Engineer: The surface our minibinder covers on APE_1753.1, a UPF0200 protein from Aeropyrum, combines nonpolar side chains on helices and strands with exposed backbone groups.

The target is: MASPNRLIVAVTGLPGSGKSVVARIVAEELGLEVKVMGDVVREETVRRGLEPTPENVERVARMLREELGRAAVAKLLAERLEPGRSYVLDGLRSVEEAEVLARAGWRVFIIGVYAPRKQRLERLMRRRRSGETLWEVLELRDASNIELGVGEALALSDYLIVNTGSLEDLEFEARRAARVAICGGDP

The starting binder is: MDEEIIKLLEQMSTDGLIEAFNIAAKKGDKKLLRYVFEVIINRDIDEKTFRELHREFKRVMRQ

In silico complex, binder last:
Amino acid sequence: MASPNRLIVAVTGLPGSGKSVVARIVAEELGLEVKVMGDVVREETVRRGLEPTPENVERVARMLREELGRAAVAKLLAERLEPGRSYVLDGLRSVEEAEVLARAGWRVFIIGVYAPRKQRLERLMRRRRSGETLWEVLELRDASNIELGVGEALALSDYLIVNTGSLEDLEFEARRAARVAICGGDP
Amino acid sequence: MDEEIIKLLEQMSTDGLIEAFNIAAKKGDKKLLRYVFEVIINRDIDEKTFRELHREFKRVMRQ
């Protein structure tokens, strides 16, 4: 049933790439709980006695990086996860985060999700036109100024999904990636 | 990561970035390869080309 090693299937990609869809499908396929990286920062913001507004969450994220380094959020996550359980992680932002989780005892399998910039923008703008939040649009606008580590995580991913087709194509690839992940990604 | 280098790379064309990637990969310049790829993921790359870049990145990093 489960690997003898604890497994984290970590999904990385830029905003609008389809990474959250992939994370959901992988979690469904494997029967695993999803942990969202942003939720870790939000929980820490509340723990520090602050309202979890976007402004405060961003501030706490910055403080954590200064206090614990670039992989601060992964360090907090490792402390809060149940030992002996496997998870899907939505929003891996660097290989350093994967290394932290590996040192904490998990086997980390990285799924990279790439989509061309035009498609990412179209998805984010379509959501904005449908009353989606300004936050999601701002995140794409700042993609070139976002944390410099997603590229390396994507490049070193154990399974690469290129999201240029239909949603059905993405879902098929996500289920295949999930099955590869539980086989240890062995040759 | 040096943000000055990233800003310079962002000014390059997509074809120029792919050329820089190939040069860095041939030289085994892992640091430059990481910088170039951080910029490439923000561009419009067709599936075949992106899969080739991904494979080459991994090959170089294993060395």

Analyst: The structures and outcomes here all come from computation, with no experimental test. The binder meets that surface mainly through helices 3 and 4 and the loop between them. Every swap is in the binder, and each variant is compared with the baseline, the best design so far.

Engineer: Loop residue D44 lies against target P116, R117 and K118, hydrogen-bonding to the backbone of the latter two. What does D44→F do?

Analyst: It is predicted to impair binding severely, leaving no reliable pose. A carboxylate can accept hydrogen bonds from backbone amides and a phenyl ring cannot, so the loop probably loses an anchor.

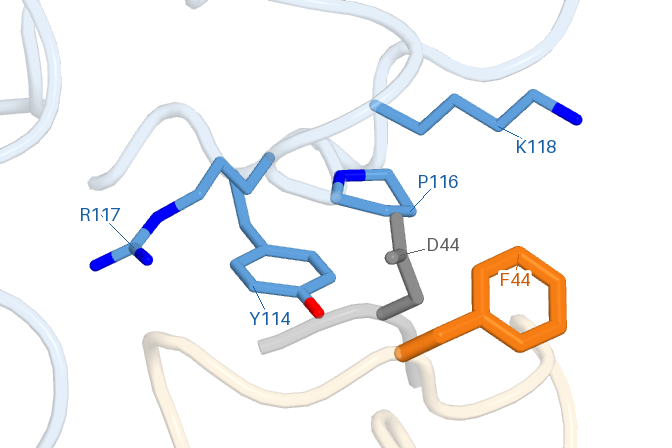
D44→F beside target P116, R117 and K118, with the old side chain gray, the new one orange and target residues blue. Only one of the repeated predictions is pictured each time, with dashes for its possible hydrogen bonds; the discussion ignores those that don't recur across predictions.

Engineer: E10, on helix 1, has no lasting target contact. What about E10→M?

Analyst: Predicted binding is essentially unchanged. Methionine only grazes target A143 and I146, probably too lightly to matter.

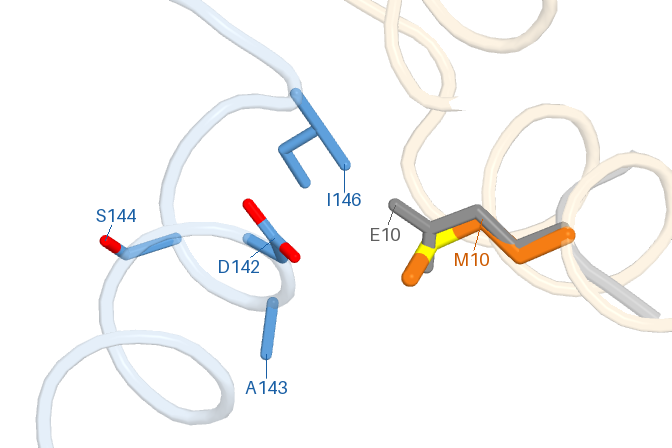
E10→M near target A143 and I146.

Engineer: And N42→D + R51→I + K58→Y? N42 brushes target L14, R117, R120 and A143. R51 and K58 touch target V162 and L156 and bond to the backbone of L160 and S157, respectively.

Analyst: The set is computed to be very unfavorable, with no dependable placement. Losing two backbone hydrogen bonds may contribute, but no swap can be singled out.

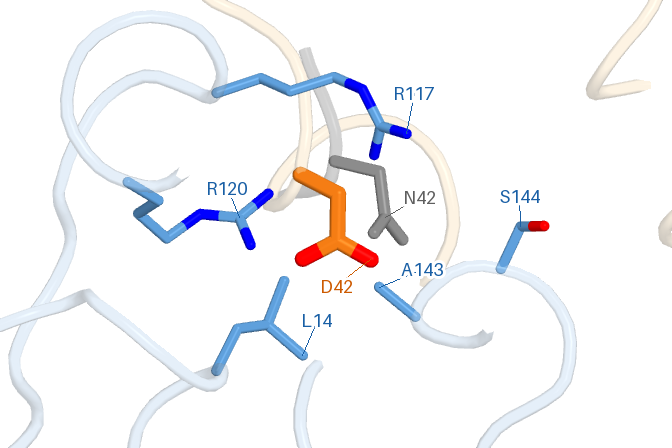
N42→D overlaid on the baseline pose, near target L14, R117 and R120.

Engineer: Back at the unengaged E10, how does E10→L fare?

Analyst: It is predicted to impair binding. Leucine reaches target I146 and binder E47 gains target T164, but binder I41, R43 and D44 lose contacts with target V150, Y114 and P116, respectively. Branched leucine may shift the binder where flexible methionine does not.

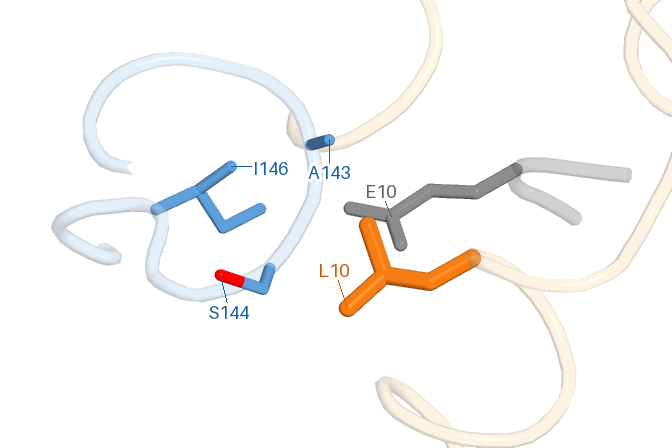
E10→L near target A143 and I146.

Engineer: Consider F37→A + F50→T + K58→E. F37 rests on target G151 and A155, F50 on target Y114, L154 and L160, and K58 meets target L156 and S157.

Analyst: This is computed to be strongly unfavorable, and the pose becomes uncertain. Removing two rings plausibly hollows out the interface, though the charge reversal could also matter.

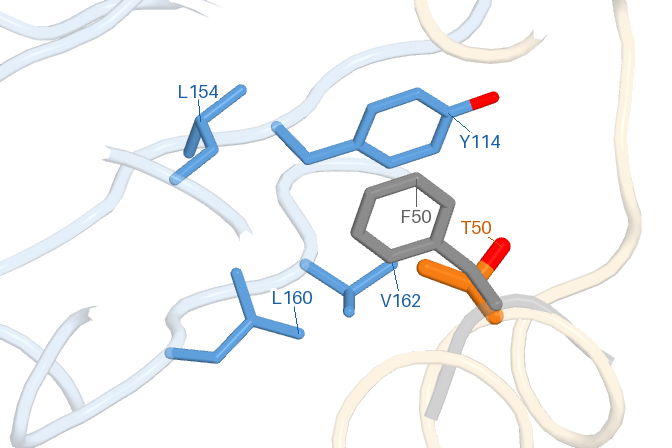
F50→T among target Y114, L154 and L160.

Engineer: What if F50→M alone replaces that ring against target Y114, L154 and L160?

Analyst: That is predicted to improve binding and becomes the baseline. M50 sits against target Y114 and V162. Binder F37 gains target L154, and binder H54 trades a backbone bond from target L154 to S157. A flexible nonpolar chain may let its neighbors settle better.

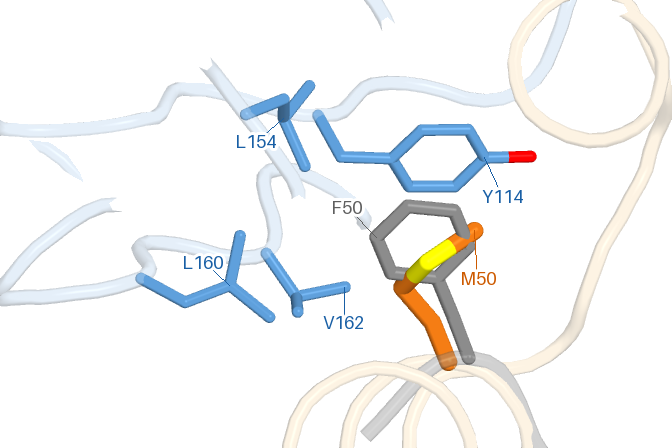
F50→M among target Y114, L154, L160 and V162.

Engineer: How about E3→F + I45→L + M50→W? E3 skims target L148, I45 touches target Y114 and bonds to it through its own backbone, and M50 meets target Y114 and V162.

Analyst: Together they are predicted to impair binding greatly, with no trustworthy pose. Tryptophan may be too bulky here, but its effect is not isolated.

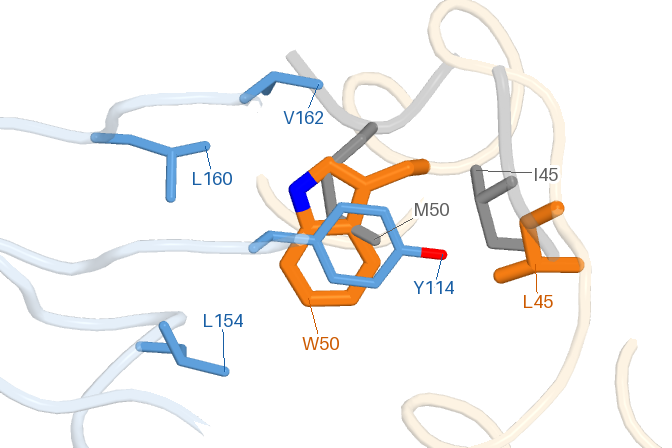
M50→W + I45→L near target Y114 and V162.

Engineer: And R43→E + E47→W + H54→W? R43's backbone bonds to target Y114 and R117, E47 touches target V162, and H54 contacts target A155, S157 and L160.

Analyst: The computed result is highly unfavorable, without a settled pose. One possibility is that tryptophan cannot fit where histidine makes its hydrogen bonds.

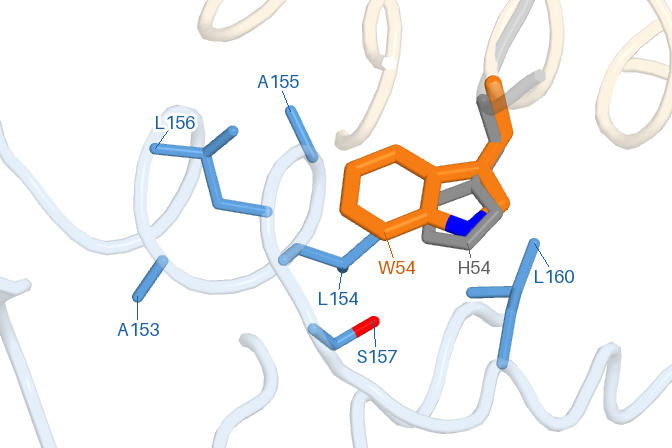
H54→W overlaid on the baseline pose, near target A155, S157 and L160.

Engineer: What of F37→W + E47→Q + M50→R? F37 covers target G151, L154 and A155, while E47 and M50 share target V162 and M50 also meets target Y114.

Analyst: They are predicted to impair binding sharply, and no convincing arrangement emerges. Crowding at position 37 or buried charge at 50 could be responsible.

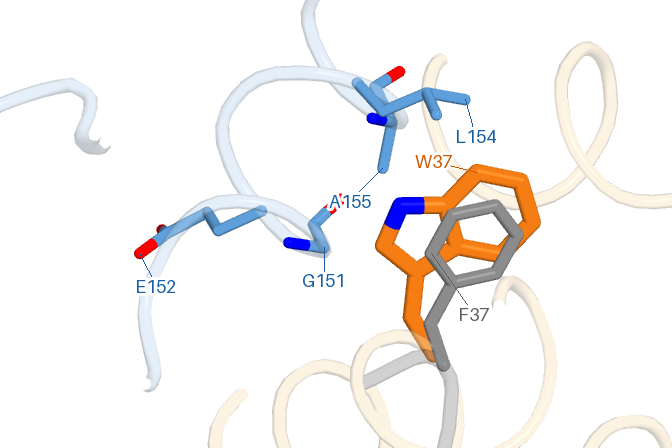
F37→W overlaid on the baseline pose, near target G151, L154 and A155.

Engineer: Take E10→K + E38→D + N42→Q. E10 is unengaged, E38 touches target L148 and G149 and bonds to the backbone of G149, G151 and E152, and N42 grazes target L14, R117 and R120.

Analyst: This is computed to be favorable, and all three join M50 in the baseline. K10 has no steady contact, and D38 gives up those bonds to lie on target I146. Q42 reaches target D142 and I146, its backbone bonding to R117. Binder I41 exchanges target V150 and G151 for Y114. Helix 3 seems to reseat, though the credit cannot be divided.

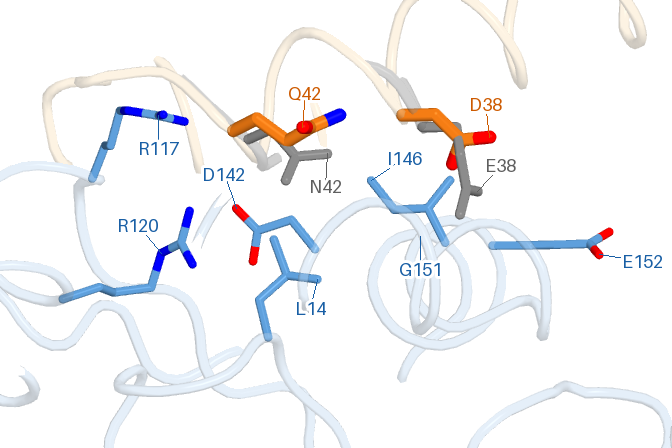
E38→D + N42→Q near target R117, D142 and I146.

Engineer: With Q42 against target R117, D142 and I146, what does Q42→A do?

Analyst: It is computed to be neutral, so Q42 stays. Alanine only skims that patch, and binder I41 loses target Y114. The glutamine side chain appears dispensable.

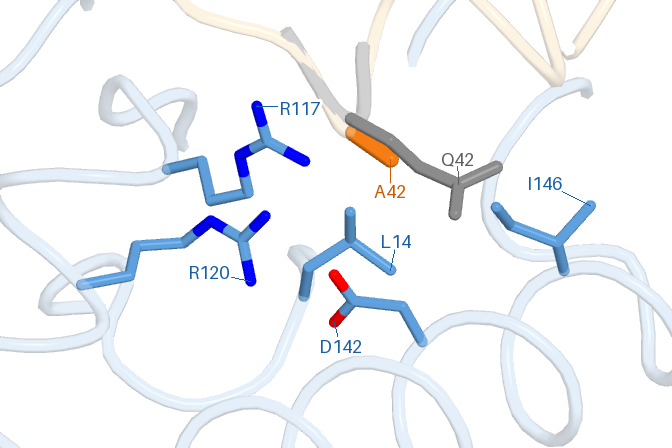
Q42→A near target R117, D142 and I146.

Engineer: H54 rests on target A155 and L160 and hydrogen-bonds to S157. What about H54→Q?

Analyst: Predicted binding holds level, and H54 stays. Glutamine keeps those contacts and adds bonds to the target backbone at L154 and A155, while binder F37 loses L154. Either polar side chain apparently serves.

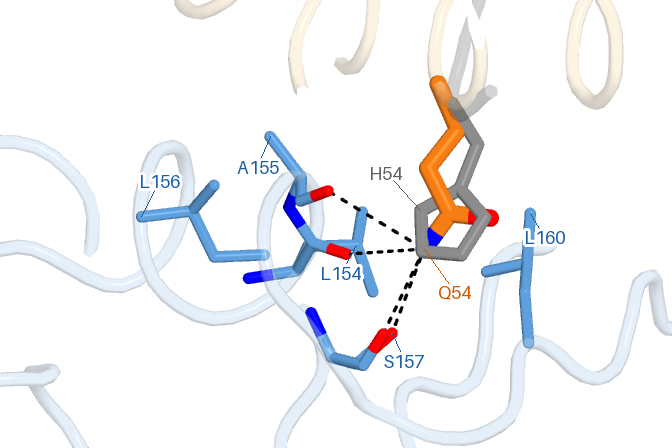
H54→Q near target A155, S157 and L160.

Engineer: And D38→E + I41→W + F57→Y? D38 touches target I146, I41 meets target L14, Y114 and L154, and F57 covers target A155 and L156.

Analyst: The combination is predicted to impair binding heavily. E38 hardly reaches target I146, W41 leaves target L14 and Y114 while gaining G151, and Y57 adds target E152. Binder Q42 loses target D142. Tryptophan may wedge helix 3 out of place.

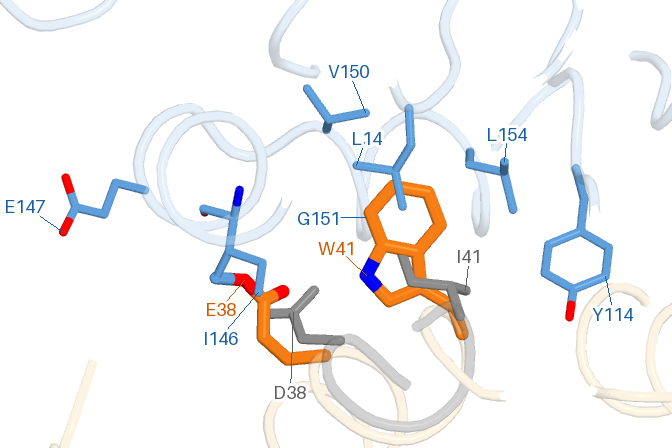
I41→W + D38→E near target L14, Y114, I146 and L154.

Engineer: What does F57→Y do alone, over target A155 and L156?

Analyst: Modelled binding is about the same, so F57 stays. Tyrosine keeps both contacts, although binder R34 and F37 lose target E152 and L154, respectively. That points to position 38 or 41 in the previous variant.

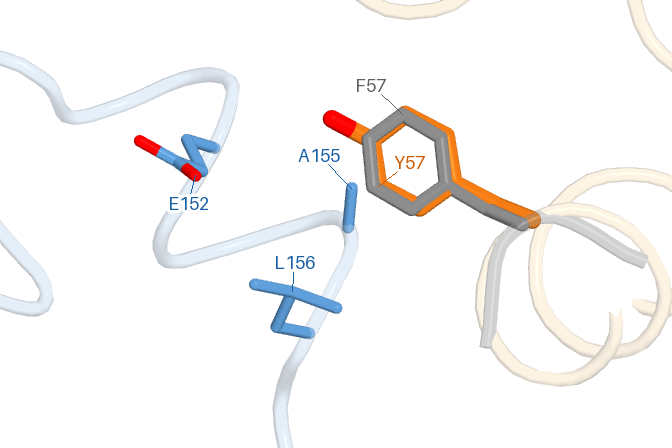
F57→Y near target E152, A155 and L156.

Engineer: How does I41→V fare against target L14, Y114 and L154?

Analyst: It makes little predicted difference, and I41 stays. Valine loses target Y114 but holds L14 and L154, which seems sufficient.

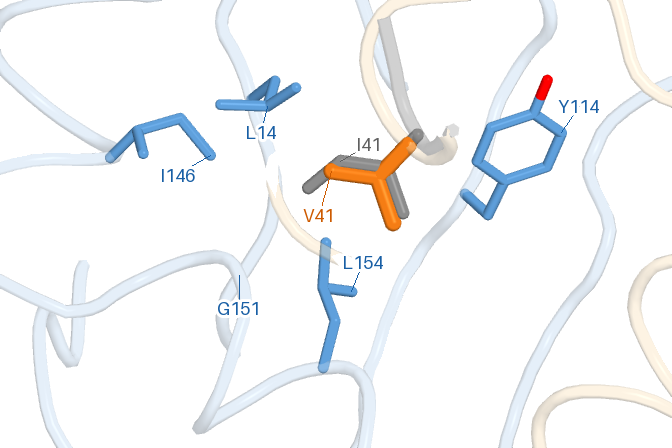
I41→V among target L14, Y114 and L154.

Engineer: Consider R43→Y + E47→L + H54→T. R43's backbone bonds to target Y114, E47 touches target V162, and H54 bonds to target S157.

Analyst: This is computed to be unfavorable. Y43 and L47 preserve those contacts, but T54 loses its bonds to target S157. Binder R34, F37 and R51 also shed contacts, while F57 gains target E152. Threonine may be too short to bond as histidine and glutamine do.

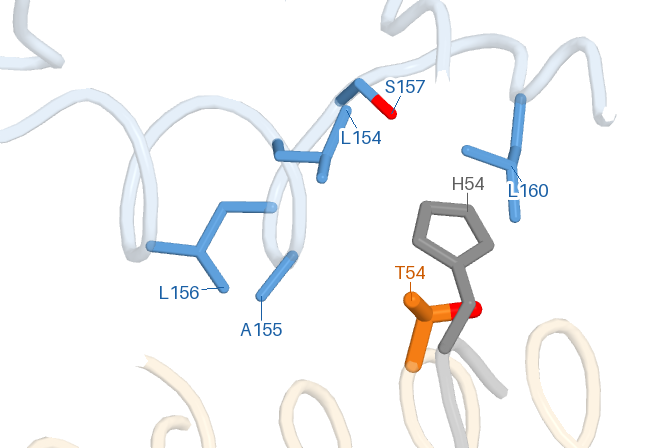
H54→T near target A155, S157 and L160.

Engineer: And I41→Q, where isoleucine meets target L14, Y114 and L154?

Analyst: It is predicted to impair binding drastically, with no reliable pose. An amide probably gives up water in this nonpolar site without finding replacement partners, a cost isoleucine and valine avoid.

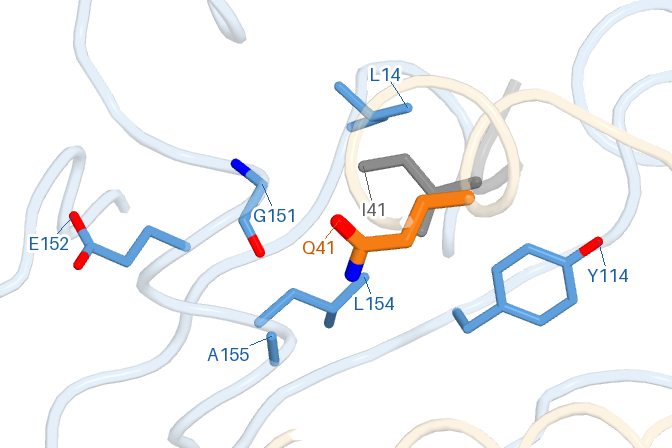
I41→Q overlaid on the baseline pose, near target L14, Y114 and L154.

Engineer: What about Q42→N + R43→Q + F57→Q? Q42 contacts target R117, D142 and I146, R43 bonds to target Y114, and F57 covers target A155 and L156.

Analyst: The computed effect is unfavorable. N42 bonds to target R117 and R120 but leaves I146, and Q43 adds a backbone bond to target R117. Q57 loses target L156, and binder I41 loses target Y114. The added hydrogen bonds may not repay the lost nonpolar contact.

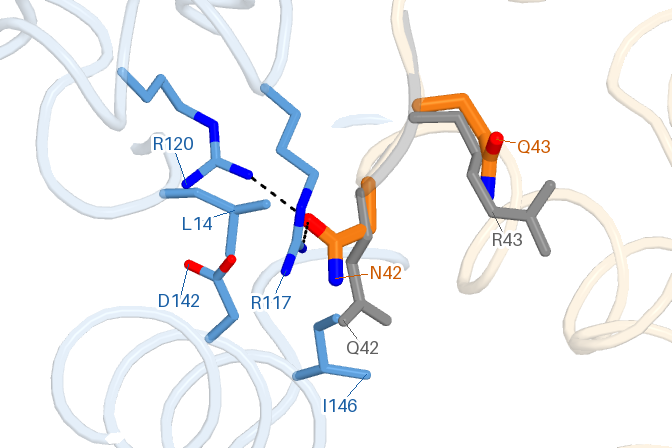
Q42→N + R43→Q near target R117, R120 and D142.

Engineer: Which design comes out best overall?

Analyst: The one carrying E10→K + E38→D + N42→Q + F50→M. It is predicted to bind better than the start, with a confidently modelled interface.

Its sequence is: MDEEIIKLLKQMSTDGLIEAFNIAAKKGDKKLLRYVFDVIIQRDIDEKTMRELHREFKRVMRQ

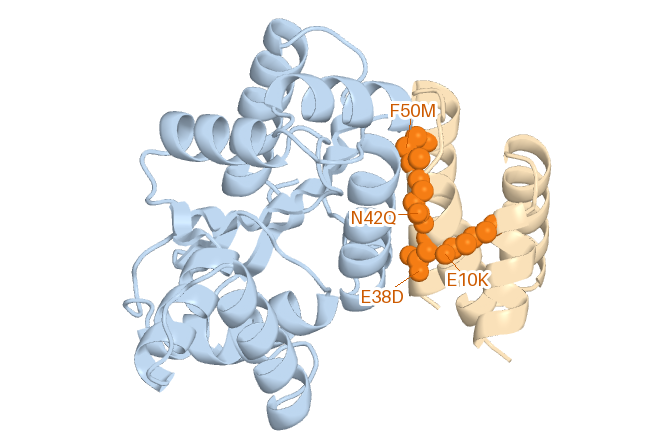
The final complex, with the target pale blue, the binder pale orange and side chains that differ from the start as orange spheres.

Engineer: What does this target want from a binder?

Analyst: The predictions favor moderately sized nonpolar side chains over target L14, Y114, L154 and V162: isoleucine or valine at binder position 41, and methionine rather than phenylalanine at 50. Binder F37 and either phenylalanine or tyrosine at 57 cover target L154 through L156, although F37 is never changed alone.

They also favor hydrogen bonds to the target backbone, from aspartate at binder position 44 and histidine or glutamine at 54. Binder R51 and K58 supply similar bonds, with less direct evidence of their worth. Binder K10, D38 and Q42 are favored as a set, and position 42 tolerates alanine.

The clearest things to avoid in the binder are phenylalanine at 44, glutamine at 41 and, less severely, leucine at 10. Every variant with an interface tryptophan is also computed to be strongly unfavorable, though each carries other swaps too.